Designing a nanobody against RusA

The target is RusA, a crossover junction endodeoxyribonuclease that cuts Holliday junctions in DNA. The site is a patch of beta strands together with the nearby ends of the chain, and the binder is a nanobody (VHH).

Target sequence: MRPTVRLQLPYPPSVNSYWRANGHRRFISKEGVAFTKEVDLIVKQSGAKSFGENRVAISVMIHPRSKRKFDLDNTLKAILDALMKAGMYNDDSQIDYIEIARGEAVPKGAAVIHLYDFIGEEHGSTK

Starting nanobody: QVQLVESGGGLVQPGRSLRLSCAASGYTLSDYLVAWYRQAPGKQRELVASIFLFGGTRYADSVKGRFTISRDNGKNTVYLQMNSLKPEDTAVYYCNVDNGGYWGQGTQVTVSS

Modelled complex:
Amino acid sequence: MRPTVRLQLPYPPSVNSYWRANGHRRFISKEGVAFTKEVDLIVKQSGAKSFGENRVAISVMIHPRSKRKFDLDNTLKAILDALMKAGMYNDDSQIDYIEIARGEAVPKGAAVIHLYDFIGEEHGSTK
Amino acid sequence: QVQLVESGGGLVQPGRSLRLSCAASGYTLSDYLVAWYRQAPGKQRELVASIFLFGGTRYADSVKGRFTISRDNGKNTVYLQMNSLKPEDTAVYYCNVDNGGYWGQGTQVTVSS
């Protein structure tokens, strides 16, 4: 089992700001690319090792920039994609458990992430 | 240095209840995944129950509906309520923090007539 990886990320772009359309094709926006690059740097500086093929759990605390309402799920896609591109796991289908919550507002916002092995029932049983 | 102290074990008759406690010092339990494991003689240690950072819970099939994990952040303590105890629940029960990073000493639970 790997130790829990704790990361503080910048506030993620919304799902509406993450993608751009060009005709029938979708691309990651400039805002999405910038976020992904910043996450990659944070992961590398942390020294965290990849979870490889393991089943993964993630806990996400979103600290908004202000008291204005926002949808928590609009932040999740960018975070999961950026963590995958940074090499924390190979595919988002490895994620078996997600919890996300709203924290206190902070200047410029933040996302506090915990990544850890998800231990399923087969690992919790006797032989 | 982190210390985890399990308590609440004992000898009980089948069908009775026990509540185990895991008290922490030097460590804020609400910041971590906390789990109860158990190990019977001659068997591998097995996961019993987990409580996730935001309060989600998971249970081994063998204990679902009988055991409840909970957290009291004010006391920095995690509990395992064990109802309808069976002889196969006999084991040393361990509190674990951070996916095996820190372990308590264990508390013995014996379910016997």

Every gain, loss or lack of change described here is estimated by computation rather than measured, and so is every structure. Numbering runs sequentially along each chain, not by an antibody scheme. Each candidate is made from, and compared with, the best design so far, called the reference.

At the start, the binder's CDR2 loop lays Phe52, Leu53 and Phe54 against the target's strands. Leu33 in CDR1 rests on target Tyr116, while Asp98 and Asn99 in CDR3 meet the target's N-terminal segment.

The first candidate combines p.Phe52Tyr and p.Phe54Arg in CDR2, and the predicted effect is strongly negative. In the reference, binder Phe52 sits among target Tyr97, Tyr116 and Phe118, while Phe54 covers target Ser59 to Met61 and Glu99 to Ala101. The candidate has no reliable pose. Burying a hydroxyl or a charge here may be costly, but the two changes cannot be separated.

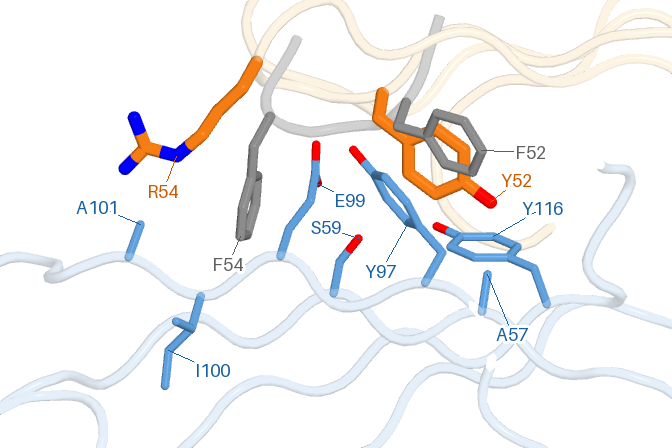
The changes p.Phe52Tyr and p.Phe54Arg, with old side chains gray, new ones orange and target residues, including Tyr97, Glu99 and Tyr116, blue. Dashes in these pictures mark polar contacts in a single prediction; the text counts only contacts that most of the models share.

On its own, p.Phe54Asn has a large negative predicted effect. The ring that spans two target strands gives way to a small polar amide, and the binder can no longer be placed with confidence. Asparagine could in principle keep the backbone hydrogen bond to target Glu99, so lost side-chain packing is the likelier cause.

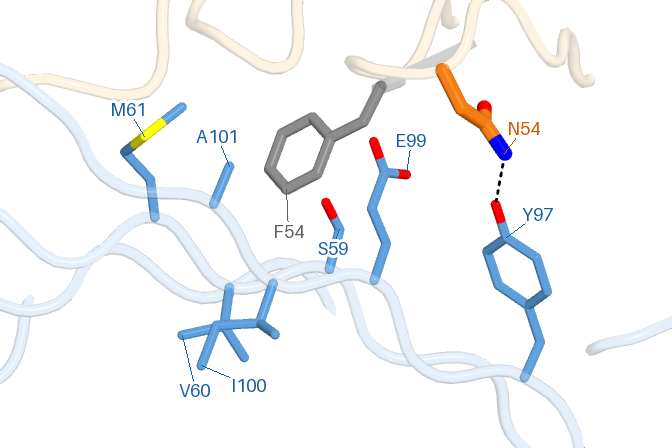
The change p.Phe54Asn beside target Ser59, Val60, Met61 and Glu99 to Ala101.

In CDR3, p.Gly100Trp has a negative predicted effect. The glycine only grazes target Met1, and with tryptophan the pose is uncertain. So faint a contact explains little, though the loop may need glycine's flexibility or lack room for an indole.

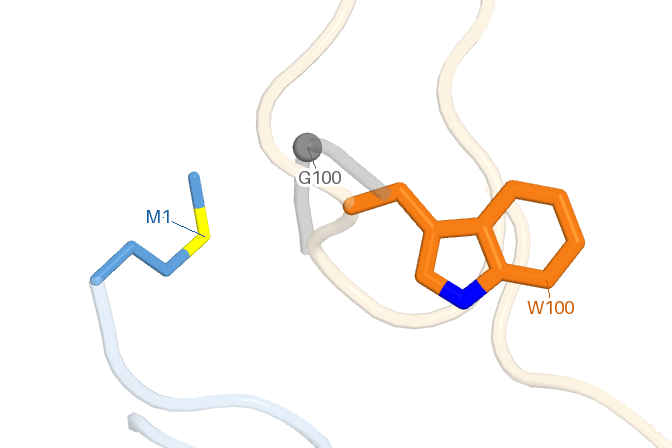
The change p.Gly100Trp near target Met1.

Pairing p.Asp31Glu in CDR1 with p.Ser50Gly in CDR2 gives a positive predicted effect, and this candidate becomes the reference. Binder Asp31 brushes target Arg6 and His114, whereas Glu31 brushes only His114. Binder Ser50 has no lasting contact, and Gly50 just reaches target Ile119. These marginal contacts do not explain the gain.

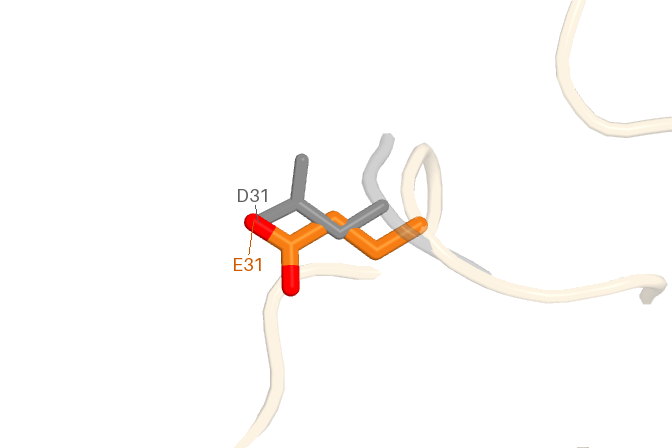
The change p.Asp31Glu, with no target residue close enough to be drawn.

For p.Leu33Lys in CDR1, the predicted effect is positive, and the change is carried forward. Like leucine, lysine lies against target Tyr116 and Ile119, but it adds a hydrogen bond to the backbone of target Asp117, while binder Asn99 loses its own bond to that backbone. Lysine probably suits the spot because its carbon chain preserves the packing and ends in a hydrogen bond donor.

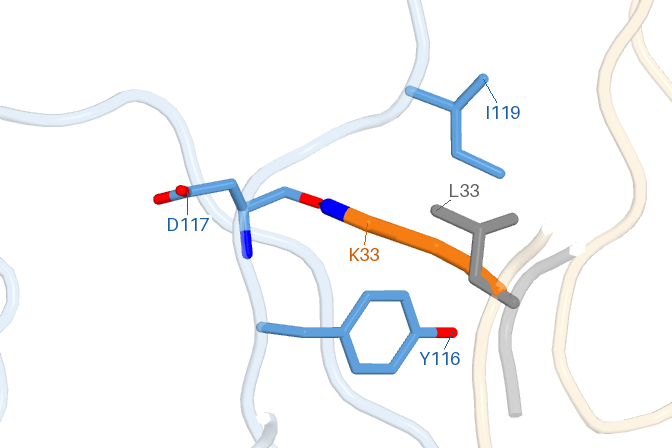
The change p.Leu33Lys with target Tyr116, Asp117 and Ile119.

The next candidate carries p.Leu53Phe and p.Phe54Trp, with a strongly negative predicted effect. In the reference, binder Leu53 fits against target Ser59, His114 and Tyr116, and both changed positions make backbone hydrogen bonds to target Glu99. No convincing pose emerges with the larger rings. They may hold the loop too far off the strands, although either could be responsible.

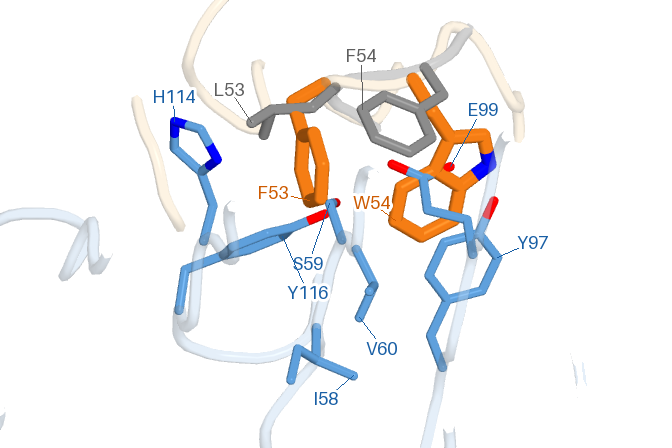
The changes p.Leu53Phe and p.Phe54Trp, laid onto the reference pose, with target Ser59, Glu99, His114 and Tyr116.

With p.Phe52Arg and p.Leu53Met, the predicted effect is negative by a wide margin. Binder Phe52 in this reference touches target Ala57, Tyr97, Tyr116, Phe118 and Ile119, a largely hydrophobic group. Arginine would bring a charge into it, and methionine would replace the neighbouring leucine with a more flexible chain. Either might explain why the candidate finds no dependable placement.

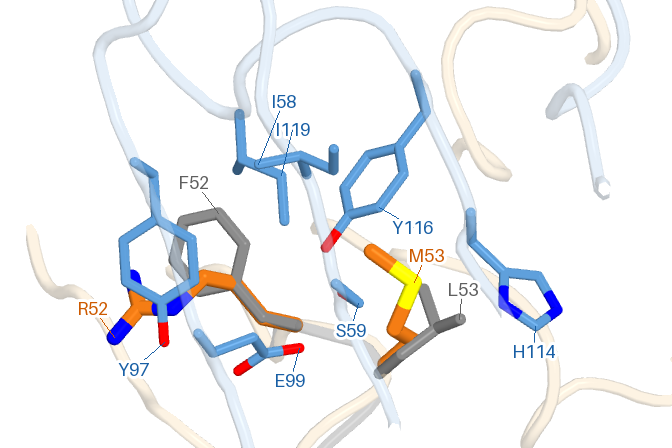
The changes p.Phe52Arg and p.Leu53Met, laid onto the reference pose, with target Tyr97, His114, Tyr116 and Ile119.

Back in CDR1, the predicted effect of p.Lys33His is negative. Histidine keeps the contact with target Tyr116 but loses Ile119 and the bond to the Asp117 backbone. Binder Leu47 and Phe52 also come off target Ile119, and binder Arg58 off target Phe118. The shorter, stiffer side chain apparently cannot match lysine's reach.

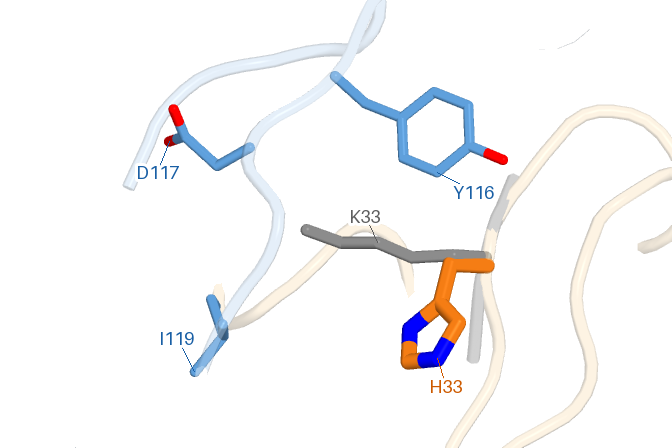
The change p.Lys33His with target Tyr116, Asp117 and Ile119.

Together, p.Tyr32Phe in CDR1 and p.Leu53Thr in CDR2 have a large negative predicted effect. Binder Tyr32 rests on target Thr4 in the reference, and Leu53 fills the space by target Ser59, His114 and Tyr116. The candidate's pose is too uncertain to read. Smaller, more polar threonine may fill that space poorly, but the missing tyrosine hydroxyl could also matter.

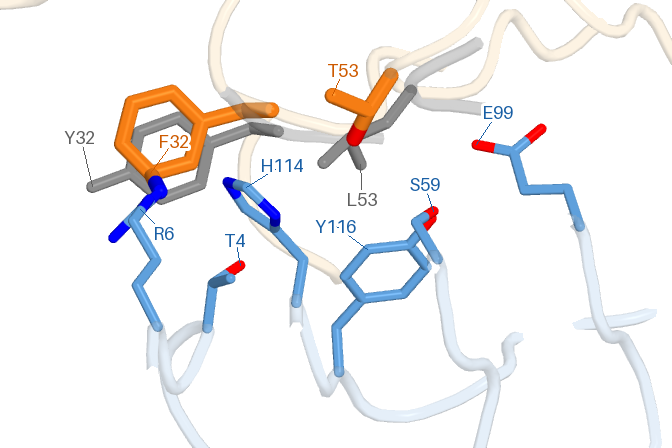
The changes p.Tyr32Phe and p.Leu53Thr with target Thr4, Ser59, His114 and Tyr116.

A strongly negative predicted effect follows from p.Tyr32Ala with p.Arg58Tyr. Alanine no longer reaches target Thr4. In CDR2, binder Arg58 lies on target Phe118 and hydrogen bonds to the Ile119 backbone, whereas tyrosine only skims Phe118. Binder Lys33 also loses its bond to target Asp117. Both loops give up contacts, so neither change can take the blame alone.

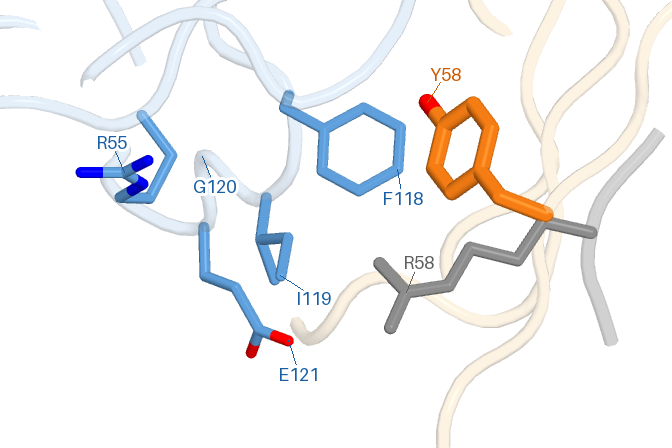
The change p.Arg58Tyr with target Arg55 and Phe118 to Glu121.

Combining p.Gly50Ser with p.Gly101Gln in CDR3 has a positive predicted effect, and both enter the reference. Binder Gln101 rests on target Pro3, where glycine had no stable contact, and the restored Ser50 touches and hydrogen bonds to target Glu122. The pose also shifts. Binder Glu31 gains a salt bridge with target Arg6 and a hydrogen bond to His114, and binder Lys33 meets target Glu122. In exchange, binder Lys33 and Phe52 leave target Ile119, and Arg58 loses its bond to that residue. The gain may come from this whole polar network, since Ser50 had no steady partner in the starting design.

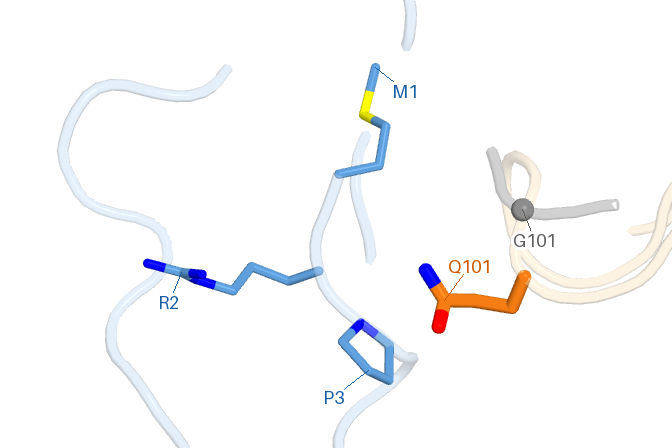
The change p.Gly101Gln, with the old binder laid onto the new pose, near target Met1, Arg2 and Pro3.

The predicted effect of p.Asp98Gly in CDR3 is negative. Aspartate lies against target Pro3 and Thr4 and hydrogen bonds to both the side chain and backbone of Thr4. Glycine makes only glancing contact there, which suggests that an anchor is gone. Farther away, binder Lys33 loses its bond to target Asp117, and binder Arg58 and Lys64 part from target Phe118 and Lys127, respectively.

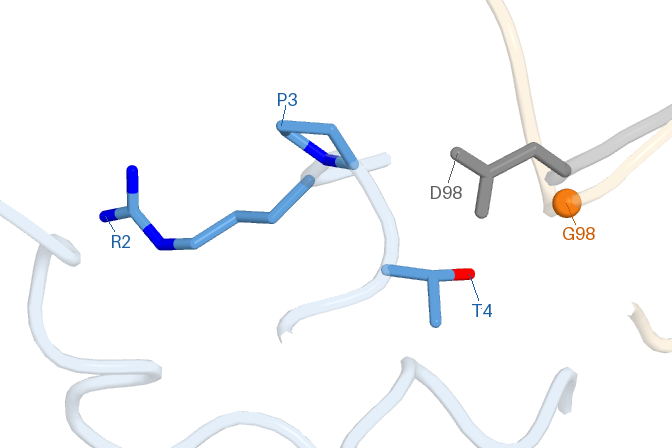
The change p.Asp98Gly with target Arg2, Pro3 and Thr4.

For p.Leu53Ile with p.Phe54Tyr, the predicted effect is strongly negative. Isoleucine keeps leucine's partners, and both backbone bonds to target Glu99 survive. Tyrosine, however, lacks phenylalanine's contacts with target Ile100 and Ala101, and binder Lys33 loses its bond to target Asp117 along with its packing and salt bridge at Glu122. Small differences in CDR2 shape seem to spread across the interface.

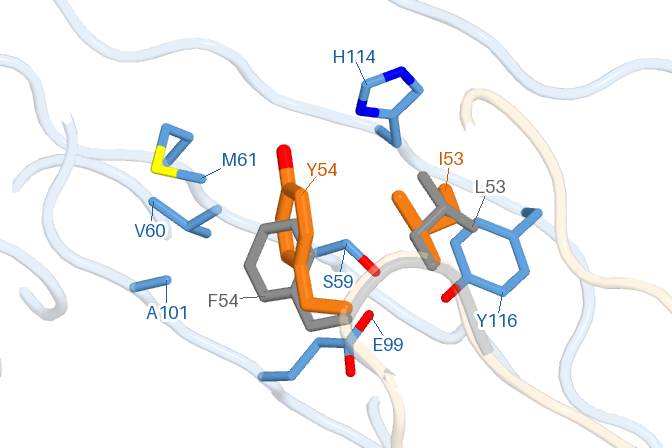
The changes p.Leu53Ile and p.Phe54Tyr with target Ser59, Met61, Glu99, Ala101 and Tyr116.

Two CDR1 changes, p.Glu31Asp and p.Lys33Val, produce a large negative predicted effect. The shorter aspartate loses the salt bridge to target Arg6 and only brushes His114. Valine touches target Tyr116 and Ile119 but cannot replace lysine's polar links to Asp117 and Glu122. The pose moves, taking binder Ser50 and Phe52 off target Glu122. New contacts from binder Leu47 to target Gly120 and binder Asn99 to target Ile119 evidently do not compensate.

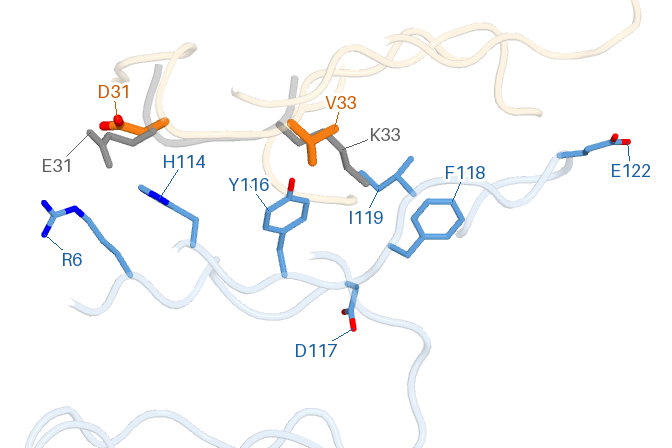
The changes p.Glu31Asp and p.Lys33Val with target Arg6, His114, Tyr116, Asp117 and Glu122.

When p.Glu31Asp comes with p.Leu53Pro, the predicted effect is strongly negative. No trustworthy pose remains. Proline lacks a backbone NH and restricts the loop, which could disrupt the bond from binder position 53 to target Glu99. Shortening binder Glu31 may also cost its links to target Arg6 and His114.

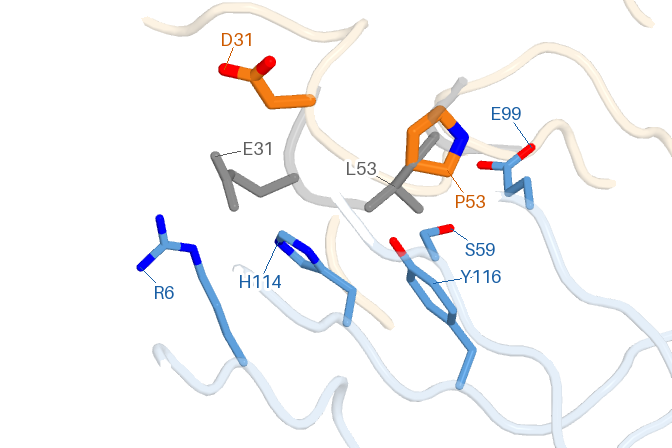
The changes p.Glu31Asp and p.Leu53Pro with target Arg6, Glu99, His114 and Tyr116.

The single change p.Phe54Met has a large negative predicted effect. Methionine touches the same target residues as phenylalanine and keeps the backbone bond to Glu99, so local contacts do not explain the result. The pose shifts, however, and binder Glu31 loses its bonds to target Arg6 and His114, as does binder Lys33 to target Asp117. The flat, rigid ring may help set the angle at which CDR1 meets the target.

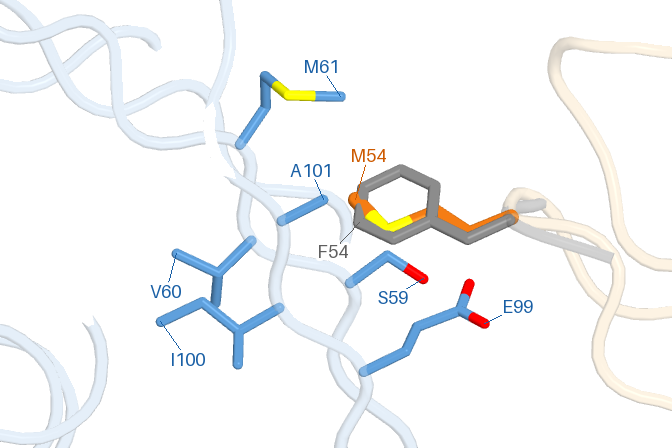
The change p.Phe54Met with target Ser59 to Met61 and Glu99 to Ala101.

The best design overall carries p.Asp31Glu, p.Leu33Lys and p.Gly101Gln, with position 50 back at its original serine. Relative to the start, the predicted effect is strongly positive, and the interface is modelled with confidence.

Final nanobody: QVQLVESGGGLVQPGRSLRLSCAASGYTLSEYKVAWYRQAPGKQRELVASIFLFGGTRYADSVKGRFTISRDNGKNTVYLQMNSLKPEDTAVYYCNVDNGQYWGQGTQVTVSS

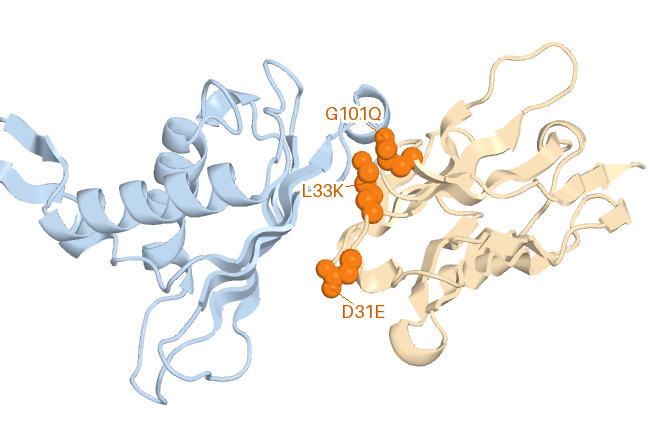
The final complex, with the target pale blue, the binder pale orange and side chains that differ from the start as orange spheres.

Against this target, the predictions favor a hydrophobic CDR2 core: binder Phe52 among target Tyr97, Tyr116 and Phe118, with Leu53 and Phe54 on the strands and their backbone bonded to target Glu99. The evidence is most direct for Phe54, because positions 52 and 53 only change in pairs.

Around that core, they favor polar side chains long enough to reach their partners. Binder Lys33 meets the target's Asp117 backbone and Glu122, and binder Asp98 holds target Thr4, with each supported by single changes. Less isolated evidence supports binder Glu31 at target Arg6 and His114, binder Ser50 and Arg58 at target Glu122, and binder Tyr32 and Gln101 at the target's N-terminal segment.

The predictions argue against adding charge, polarity, bulk or proline to the core, and even conservative replacements there fare badly. They also disfavor shortening binder Lys33, removing the Asp98 side chain or putting tryptophan in place of Gly100.